# Side-chain changes in a minibinder against an anti-sigma factor antagonist

The target is an anti-sigma factor antagonist from Desulfovibrionaceae.

Target sequence: MALNQIDEGGVVILAVDGNLDGEGTQALEEKVLSLLENGTTKLLFDFSGLDYINSSGLRVLVLAYQRLKKNSGLVAICGVKDYIQEVFEVSGYDKIFPLYSSRADALGGL

Starting binder sequence: SDVEKLRGLLKSIERIRRELEAAEGDPDEIVQKAVNAAFDAIEKDFGLDEEMILAAYRELPDPAEKAEVRRTFSDFPLALWRKLDQ

Co-folded model of the target and the binder:
């Protein structure tokens, strides 16, 4: 799993490549908590390179949602592949997270 | 079978959602407890992961049962959201 931070117009973008499971999930969680402690209010997960996510990865997304919602912040997801999209739809997470087809679309909506 | 595991999981998710909705106290603690319980049910109680859940969902023969699965799973995140708004 590779994790890259991009800052664009007041939005912090976390681009994730590979799998969100096990140790990859731990790295993402530490990064999210650090960003929240530093006052981040708009967070975009770019999942265009994401191949797999399990329950541990989903727990991190709920954590980010919980913290940002409490502080009137925003969280969104972009670029999910068809398989990940179906996981979100069956699990109902598409009702919490705004899903955008691309990073550019997400930045326009945030 | 994974379909039978999915059916059992639905009952657990419904129970956890009802407990979440009824709980009084710190919303952050209540939500965290419910989230942990739901994912523990998936992984520990039923031995499932999201790929297995999706595969089992696709194998359900009855469209009405597929709709019930989607409703049950979507009700849980919505309950989390409502609890956090308190």
């Amino acid at each position: 799993m590779a994790l890259n931070q991009i800052d664009e117009g007041g939005v912090v973008i976390l681009a994730v490549d590979g799998n969100l499971d096990g140790e990859g999930t731990q790295a993402l969680e530490e990064k999210v908590l650090s960003l929240l402690e530093n006052g981040t209010t708009k967070l975009l997960f770019d999942f265009s390179g994401l191949d797999y996510i399990n329950s541990s990865g989903l727990r991190v997304l709920v954590l980010a949602y919980q913290r940002l919602k409490k502080n009137s912040g925003l969280v969104a997801i972009c670029g999910v592949k068809d398989y990940i999209q179906e996981v979100f739809e069956v699990s109902g997470y598409d009702k919490i997270f705004p899903l955008y087809s691309s990073r550019a679309d997400a930045l326009g909506g945030l | 079978s994974d379909v039978e595991k999915l059916r059992g999981l639905l009952k657990s998710i419904e129970r956890i959602r009802r407990e979440l909705e009824a709980a009084e106290g710190d919303p952050d603690e209540i939500v965290q407890k419910a989230v942990n319980a739901a994912f523990d049910a998936i992984e520990k109680d039923f031995g499932l992961d999201e790929e297995m859940i999706l595969a089992a969902y696709r194998e359900l023969p009855d469209p009405a049962e597929k709709a019930e699965v989607r409703r049950t799973f979507s009700d849980f995140p919505l309950a989390l959201w409502r609890k956090l708004d308190q």

All structures and binding effects described here are computed, not measured.

## 1. E51N and R70K

Together, E51N and R70K are expected to help, and this design becomes the parent sequence. The binder's Glu51 only rests against target Tyr83, whereas Asn51 also hydrogen-bonds to it. Binder position 70 grazes target Glu89 and Val90 as either arginine or lysine. The new amide bond is a plausible cause, although neither change is tested alone.

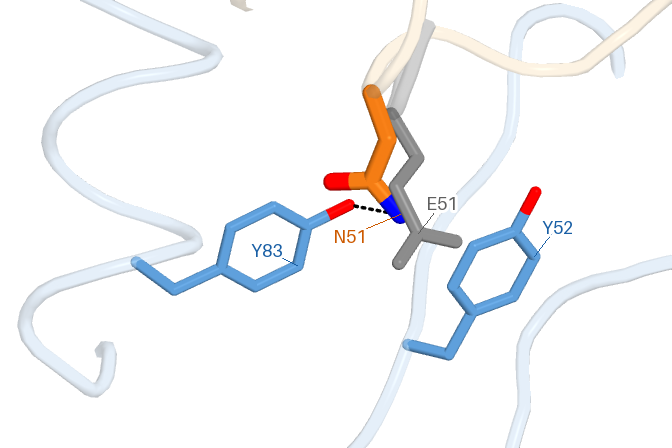
E51N beside target Tyr52 and Tyr83, with the old side chain gray, the new one orange and target residues blue. Here and below, any dashes link polar atoms that lie close in one sampled model; the text follows the consensus of the predictions, so the two can differ.

## 2. W81V

With W81V, the modelled interaction gets much stronger, and the change is kept. The binder's Trp81 lies against target Lys69, while Val81 meets Tyr65. Farther away, binder Asn51 gains hydrogen bonds to target Tyr52 and the Ile53 backbone, and binder Glu43 reaches target Ser55. Removing the bulky ring may let the whole binder settle more closely.

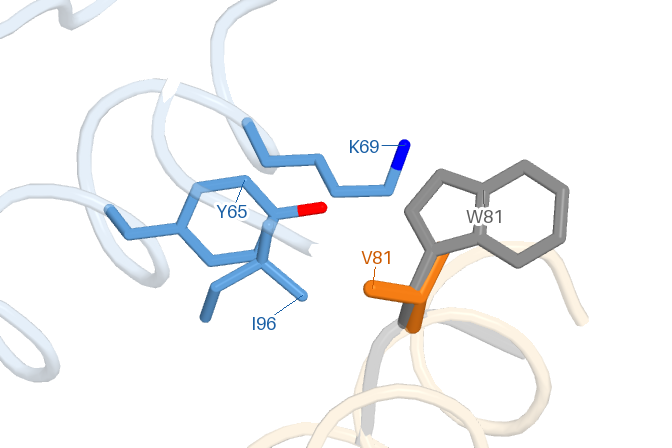
W81V with target Tyr65, Lys69 and Ile96.

## 3. E50D, L78F and L84A

Combining E50D, L78F and L84A is expected to hurt severely. In the parent sequence, which is retained, Glu50 contacts target Ser55 and Leu58, Leu78 contacts target Lys95, and Leu84 lies across target Tyr65, Gln66 and Lys69. The variant cannot be placed reliably on the target, so its contacts offer no way to divide the blame.

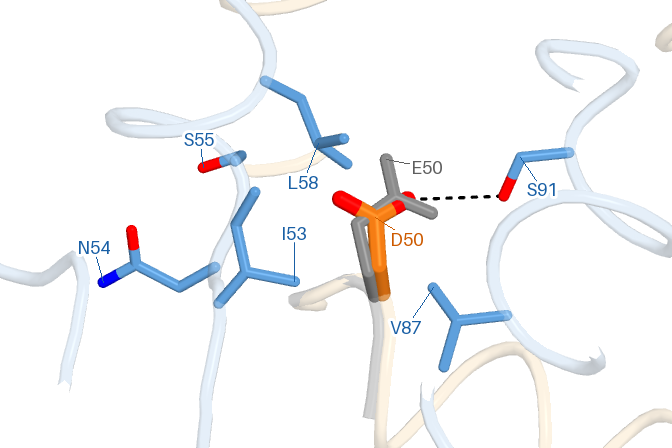
E50D near target Asn54, Ser55 and Leu58.

## 4. V31Y, I53L and L84S

The modelled interaction gets weaker with V31Y, I53L and L84S, and none is kept. Binder Tyr31 retains valine's contact with target Gln66 and adds packing and a hydrogen bond at Val62, the latter to its backbone. Binder position 53 stays marginal. Binder Ser84 hydrogen-bonds to target Lys69 but gives up leucine's broad packing, a nonpolar loss that may outweigh the polar gains.

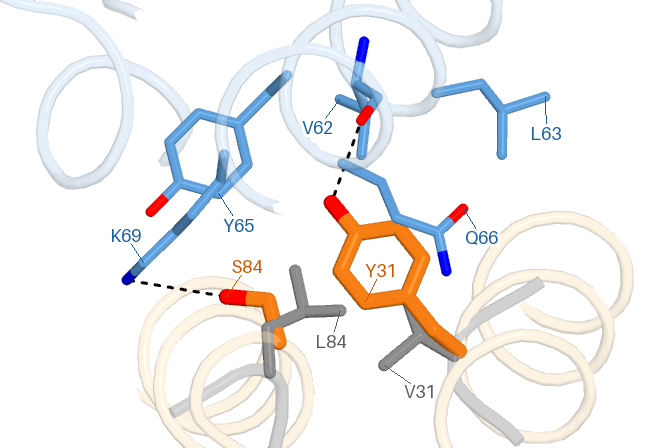
L84S and V31Y with target Val62, Tyr65, Gln66 and Lys69.

## 5. E43Q, D49N and L54V

E43Q, D49N and L54V leave the modelled interaction about the same, so the parent sequence stands. Binder Gln43 still touches target Ser55 but loses the hydrogen bond there and the salt bridge to Arg59. Binder Val54 trades target Tyr83 for Val87, and the binder's loop position 49 remains peripheral. The lost contacts appear dispensable or offset.

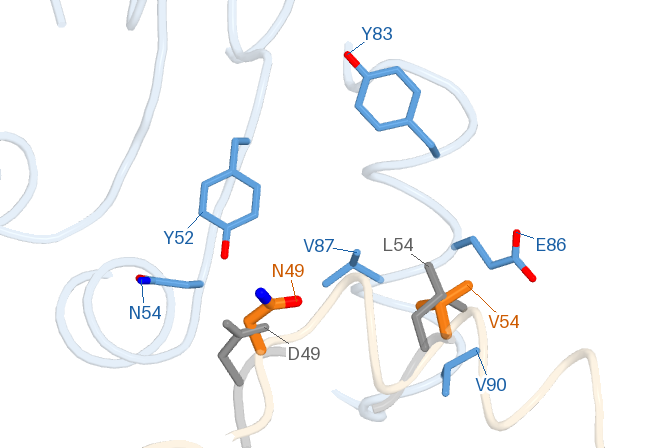
L54V and D49N with target Tyr52, Tyr83, Glu86, Val87 and Val90.

## 6. V81F

V81F is expected to hurt greatly, and valine stays. Binder Phe81 keeps the contact with target Tyr65 and adds Ile96, but binder Val35 leaves target Val62 and binder Glu43 loses its salt bridge to target Arg59. As with tryptophan, a large ring here seems to disturb the fit elsewhere.

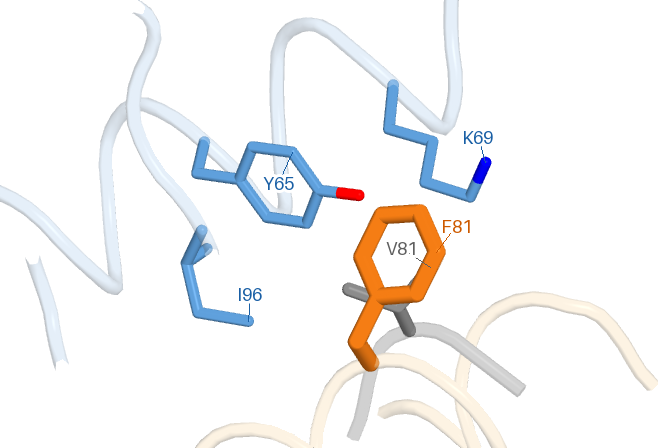
V81F with target Tyr65, Lys69 and Ile96.

## 7. F73G

After F73G, the modelled interaction gets much weaker, and the change is dropped. Binder Phe73 sits against target Ser91, while the glycine variant has no dependable bound arrangement. Glycine removes the ring and tends to destabilize helices, so both the interface and the binder's fourth helix may suffer.

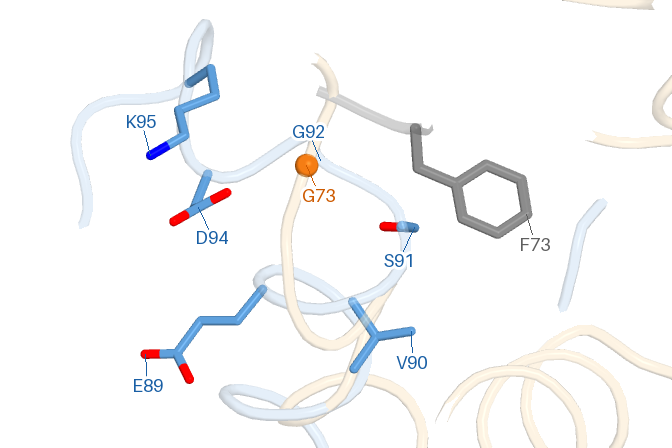
F73G laid onto the parent sequence's pose, near target Val90, Ser91 and Gly92.

## 8. N51M and P77M

N51M and P77M make the modelled interaction stronger, and both enter the parent sequence. Binder Met51 gives up asparagine's hydrogen bonds, keeps the packing against target Tyr52 and Tyr83, and reaches Val87. Binder Met77 touches target Gly92, Tyr93 and Ile96, just as proline does. Methionine may suit this largely nonpolar patch and the binder's fourth helix better, but its share of the gain is not isolated.

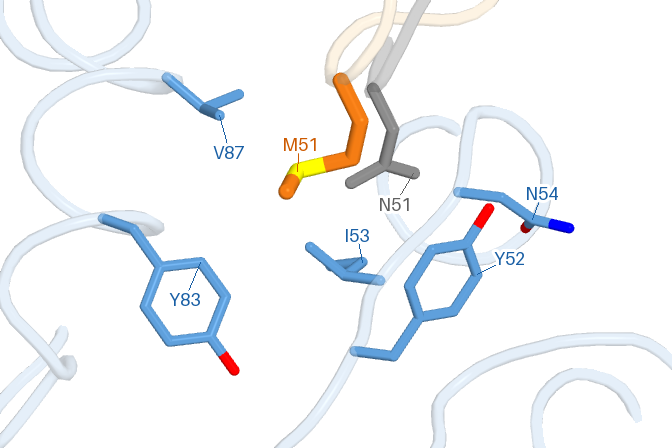
N51M with target Tyr52, Ile53, Tyr83 and Val87.

## 9. D28E

D28E is expected to make little difference and is not adopted. Binder Glu28 preserves aspartate's salt bridge to target Lys70 but loses the hydrogen bond from its own backbone to target Gln66. Either acid apparently serves at this point on the binder's second helix.

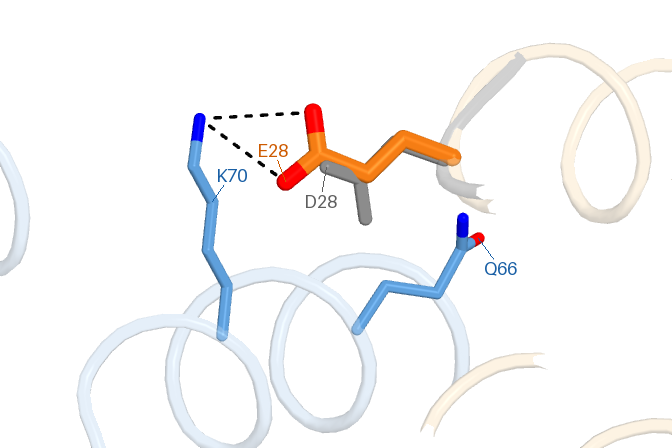
D28E with target Gln66 and Lys70.

## 10. E43S and M51W

With E43S and M51W, the modelled interaction holds about level, and the parent sequence is unchanged. Binder Trp51 keeps methionine's partners and adds target Ile84 and a hydrogen bond to the Ile53 backbone. The binder's short Ser43 loses hold of target Ser55 and Arg59. The effects may cancel, or both may be small.

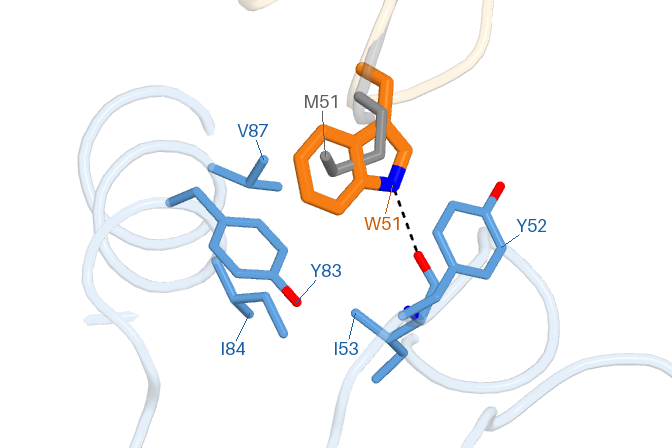
M51W with target Tyr52, Ile53, Tyr83, Ile84 and Val87.

## 11. E50H and S74Q

E50H with S74Q is expected neither to help nor to hurt, and the pair is set aside. Binder His50 retains glutamate's contacts while adding hydrogen bonds to target Ser55 and packing against Tyr93. Binder Gln74 meets target Lys95 as serine does. Extra contacts thus need not improve predicted binding.

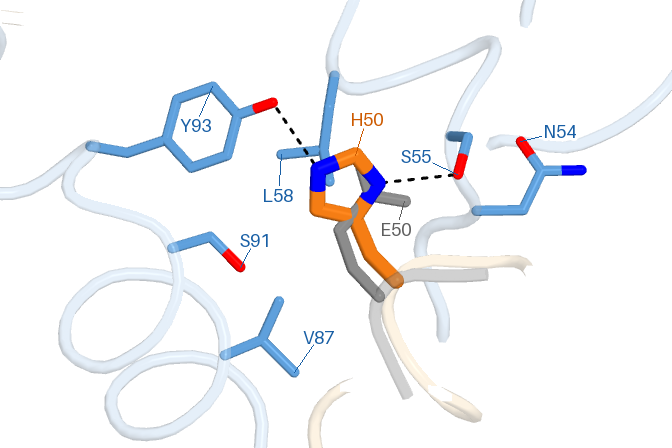
E50H with target Ser55, Leu58 and Tyr93.

## 12. D28H, E43L and M51H

The modelled interaction weakens under D28H, E43L and M51H, so the parent sequence stays. Binder His51 keeps methionine's partners, but binder His28 forms no salt bridge to target Lys70. Binder Leu43 makes no lasting contact, and target Arg59 loses its bridges to binder positions 40 and 43. Losing these charge pairs together may cost more than losing any one.

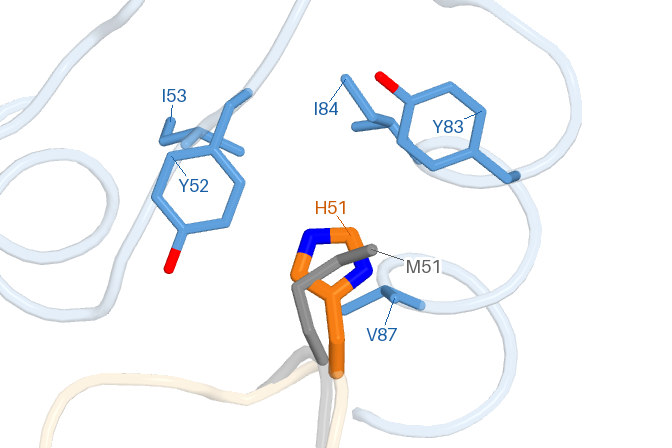
M51H with target Tyr52, Tyr83 and Val87.

## 13. E50M

E50M leaves the modelled interaction essentially unchanged and is not carried forward. Binder Met50 still lies against target Leu58 but loses the Ser55 contact and the hydrogen bond to Tyr93. Neither that bond nor the negative charge seems essential.

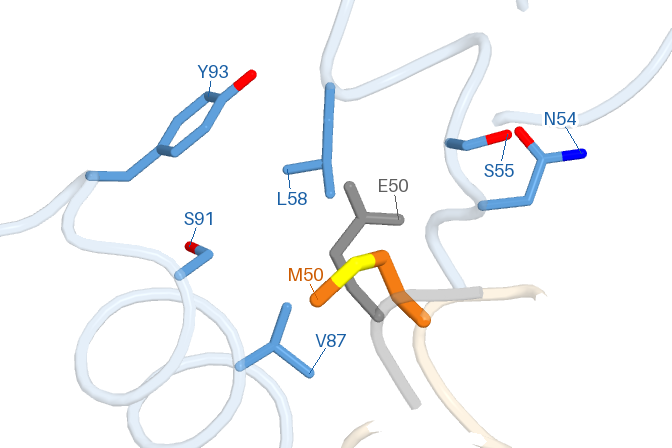
E50M with target Ser55, Leu58 and Tyr93.

## 14. S12A, V31F and M51N

S12A, V31F and M51N are jointly expected to help, giving a new parent sequence. Where binder Val31 touches only target Gln66, Phe31 spreads across Val62, Tyr65 and Gln66. Binder Asn51 restores hydrogen bonds to target Tyr52, Tyr83 and the Ile53 backbone, while binder position 12 has no stable target contact either way.

The ring's wider coverage of the target helix plausibly contributes. If so, the setback with the similar tyrosine in design 4 may reflect its hydroxyl or the accompanying changes.

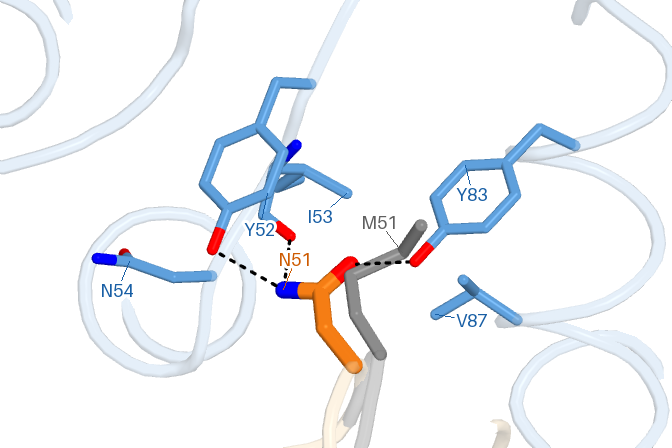
M51N with target Tyr52, Ile53 and Tyr83.

## 15. Q32D and Y57W

Q32D and Y57W have little expected effect, and neither is kept. Binder Asp32 turns a glancing contact with target Gln66 into a hydrogen bond. Binder Trp57 rests on target Val90 as tyrosine does, so the larger ring finds no additional partner.

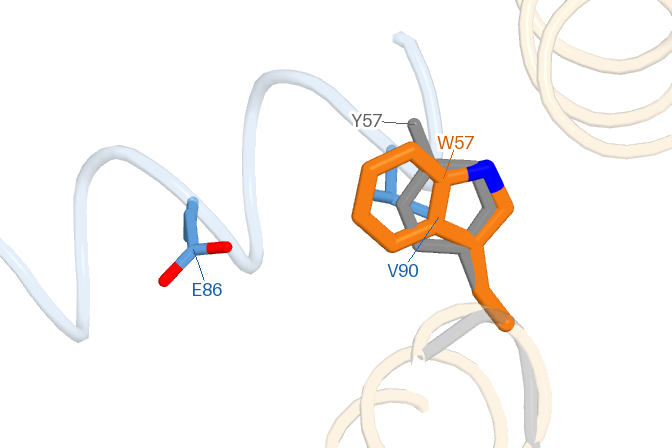
Y57W with target Glu86 and Val90.

## 16. D28E, E43D and D49E

Making D28E, E43D and D49E together is expected to hurt, and the design is discarded. Binder Glu28 gains a salt bridge to target Lys70, while binder Asp43, shorter than glutamate, loses the one to target Arg59. Binder Glu49 only brushes the target, but its neighbors Glu50 and Asn51 lose hydrogen bonds to target Tyr93 and the Ile53 backbone, respectively. With every charge conserved, geometry is the likely cause.

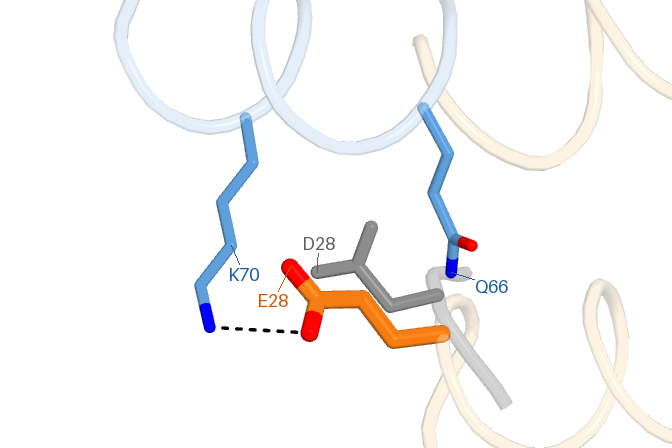
D28E beside target Gln66 and Lys70.

## 17. D28Q and D49H

With D28Q and D49H, the modelled interaction gets weaker, and the parent sequence remains. Binder Gln28 adds a hydrogen bond to target Gln66 and contact with Lys70, while binder His49 loses aspartate's faint touch on target Tyr52. Binder Glu50 and Asn51 lose the same bonds as in design 16, suggesting that some replacements in the loop unsettle the adjoining helix.

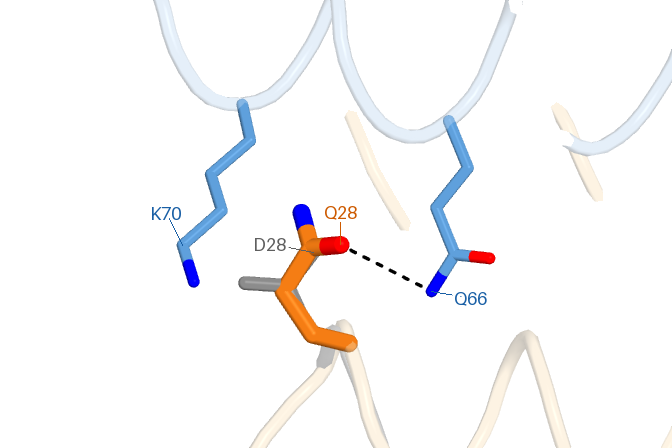
D28Q with target Gln66 and Lys70.

## 18. D28N and Q32E

The modelled interaction is about as strong with D28N and Q32E as without them, so they are not retained. Binder Asn28 keeps its backbone hydrogen bond to target Gln66, which needs no side-chain charge, and touches Lys70. Binder Glu32, like glutamine, only skims target Gln66.

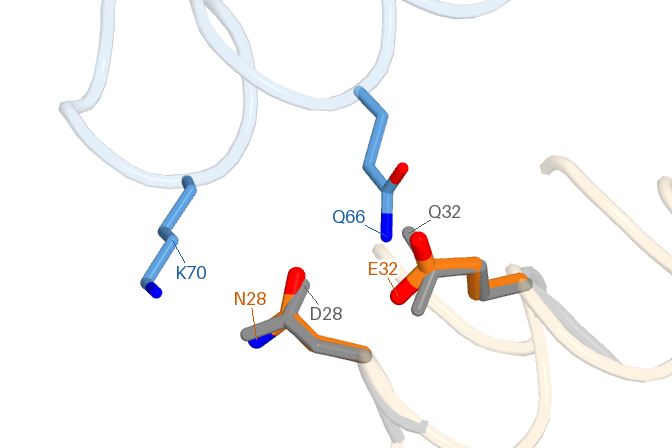
D28N and Q32E with target Gln66 and Lys70.

## 19. E43Q

E43Q alone is expected to be roughly neutral, and glutamate stays. Binder Gln43 loses the hydrogen bond to target Ser55 and the salt bridge to Arg59. Binder Glu50 and Asn36 gain hydrogen bonds to those respective residues, which may compensate.

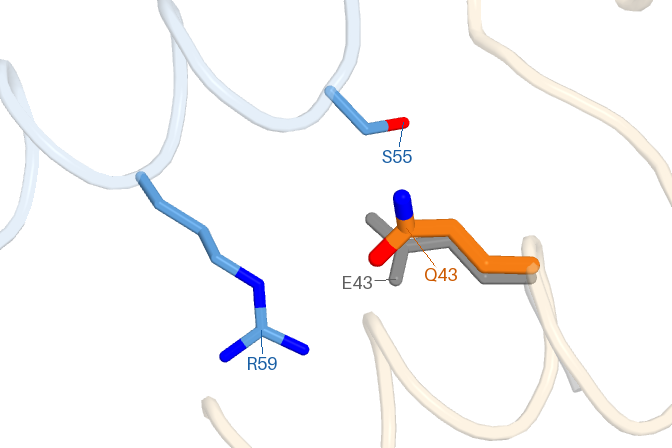
E43Q with target Ser55 and Arg59.

## What the predictions favor

Design 14 is the best overall, with predicted binding far stronger than at the start. It carries S12A, V31F, E51N, R70K, P77M and W81V.

Final binder sequence: SDVEKLRGLLKAIERIRRELEAAEGDPDEIFQKAVNAAFDAIEKDFGLDENMILAAYRELPDPAEKAEVKRTFSDFMLALVRKLDQ

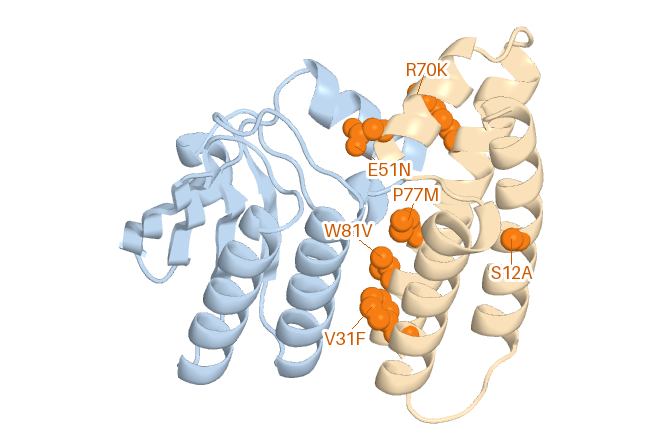
The final complex, with the target pale blue, the binder pale orange and side chains that differ from the start as orange spheres.

The predictions favor broad nonpolar coverage of the target helix from Ser55 to Lys69, supplied by binder Phe31, Val35, Phe39 and Leu84. Binder Leu54, Tyr57, Phe73, Met77, Leu78 and Val81 cover the target stretch from Tyr83 to Ile96. The clearest preferences, each tested alone, are for a small valine at binder position 81 and for phenylalanine over glycine at 73. Support for binder Phe31, Met77 and Leu84 comes only from combined changes.

Around this core, binder Asn51 offers an amide to target Tyr52, Ile53 and Tyr83, although methionine is also accommodated. Binder Asp40 and Glu43 pair with target Arg59, binder Arg58 with target Glu86, and binder Asp85 with target Lys69. Binder positions 28, 43 and 50 can each do without their charge.

The predictions disfavor large aromatics at binder position 81 and glycine at 73. Less certainly, they argue against shrinking binder Leu84, placing glutamate or histidine at loop position 49, and removing several salt bridges at once.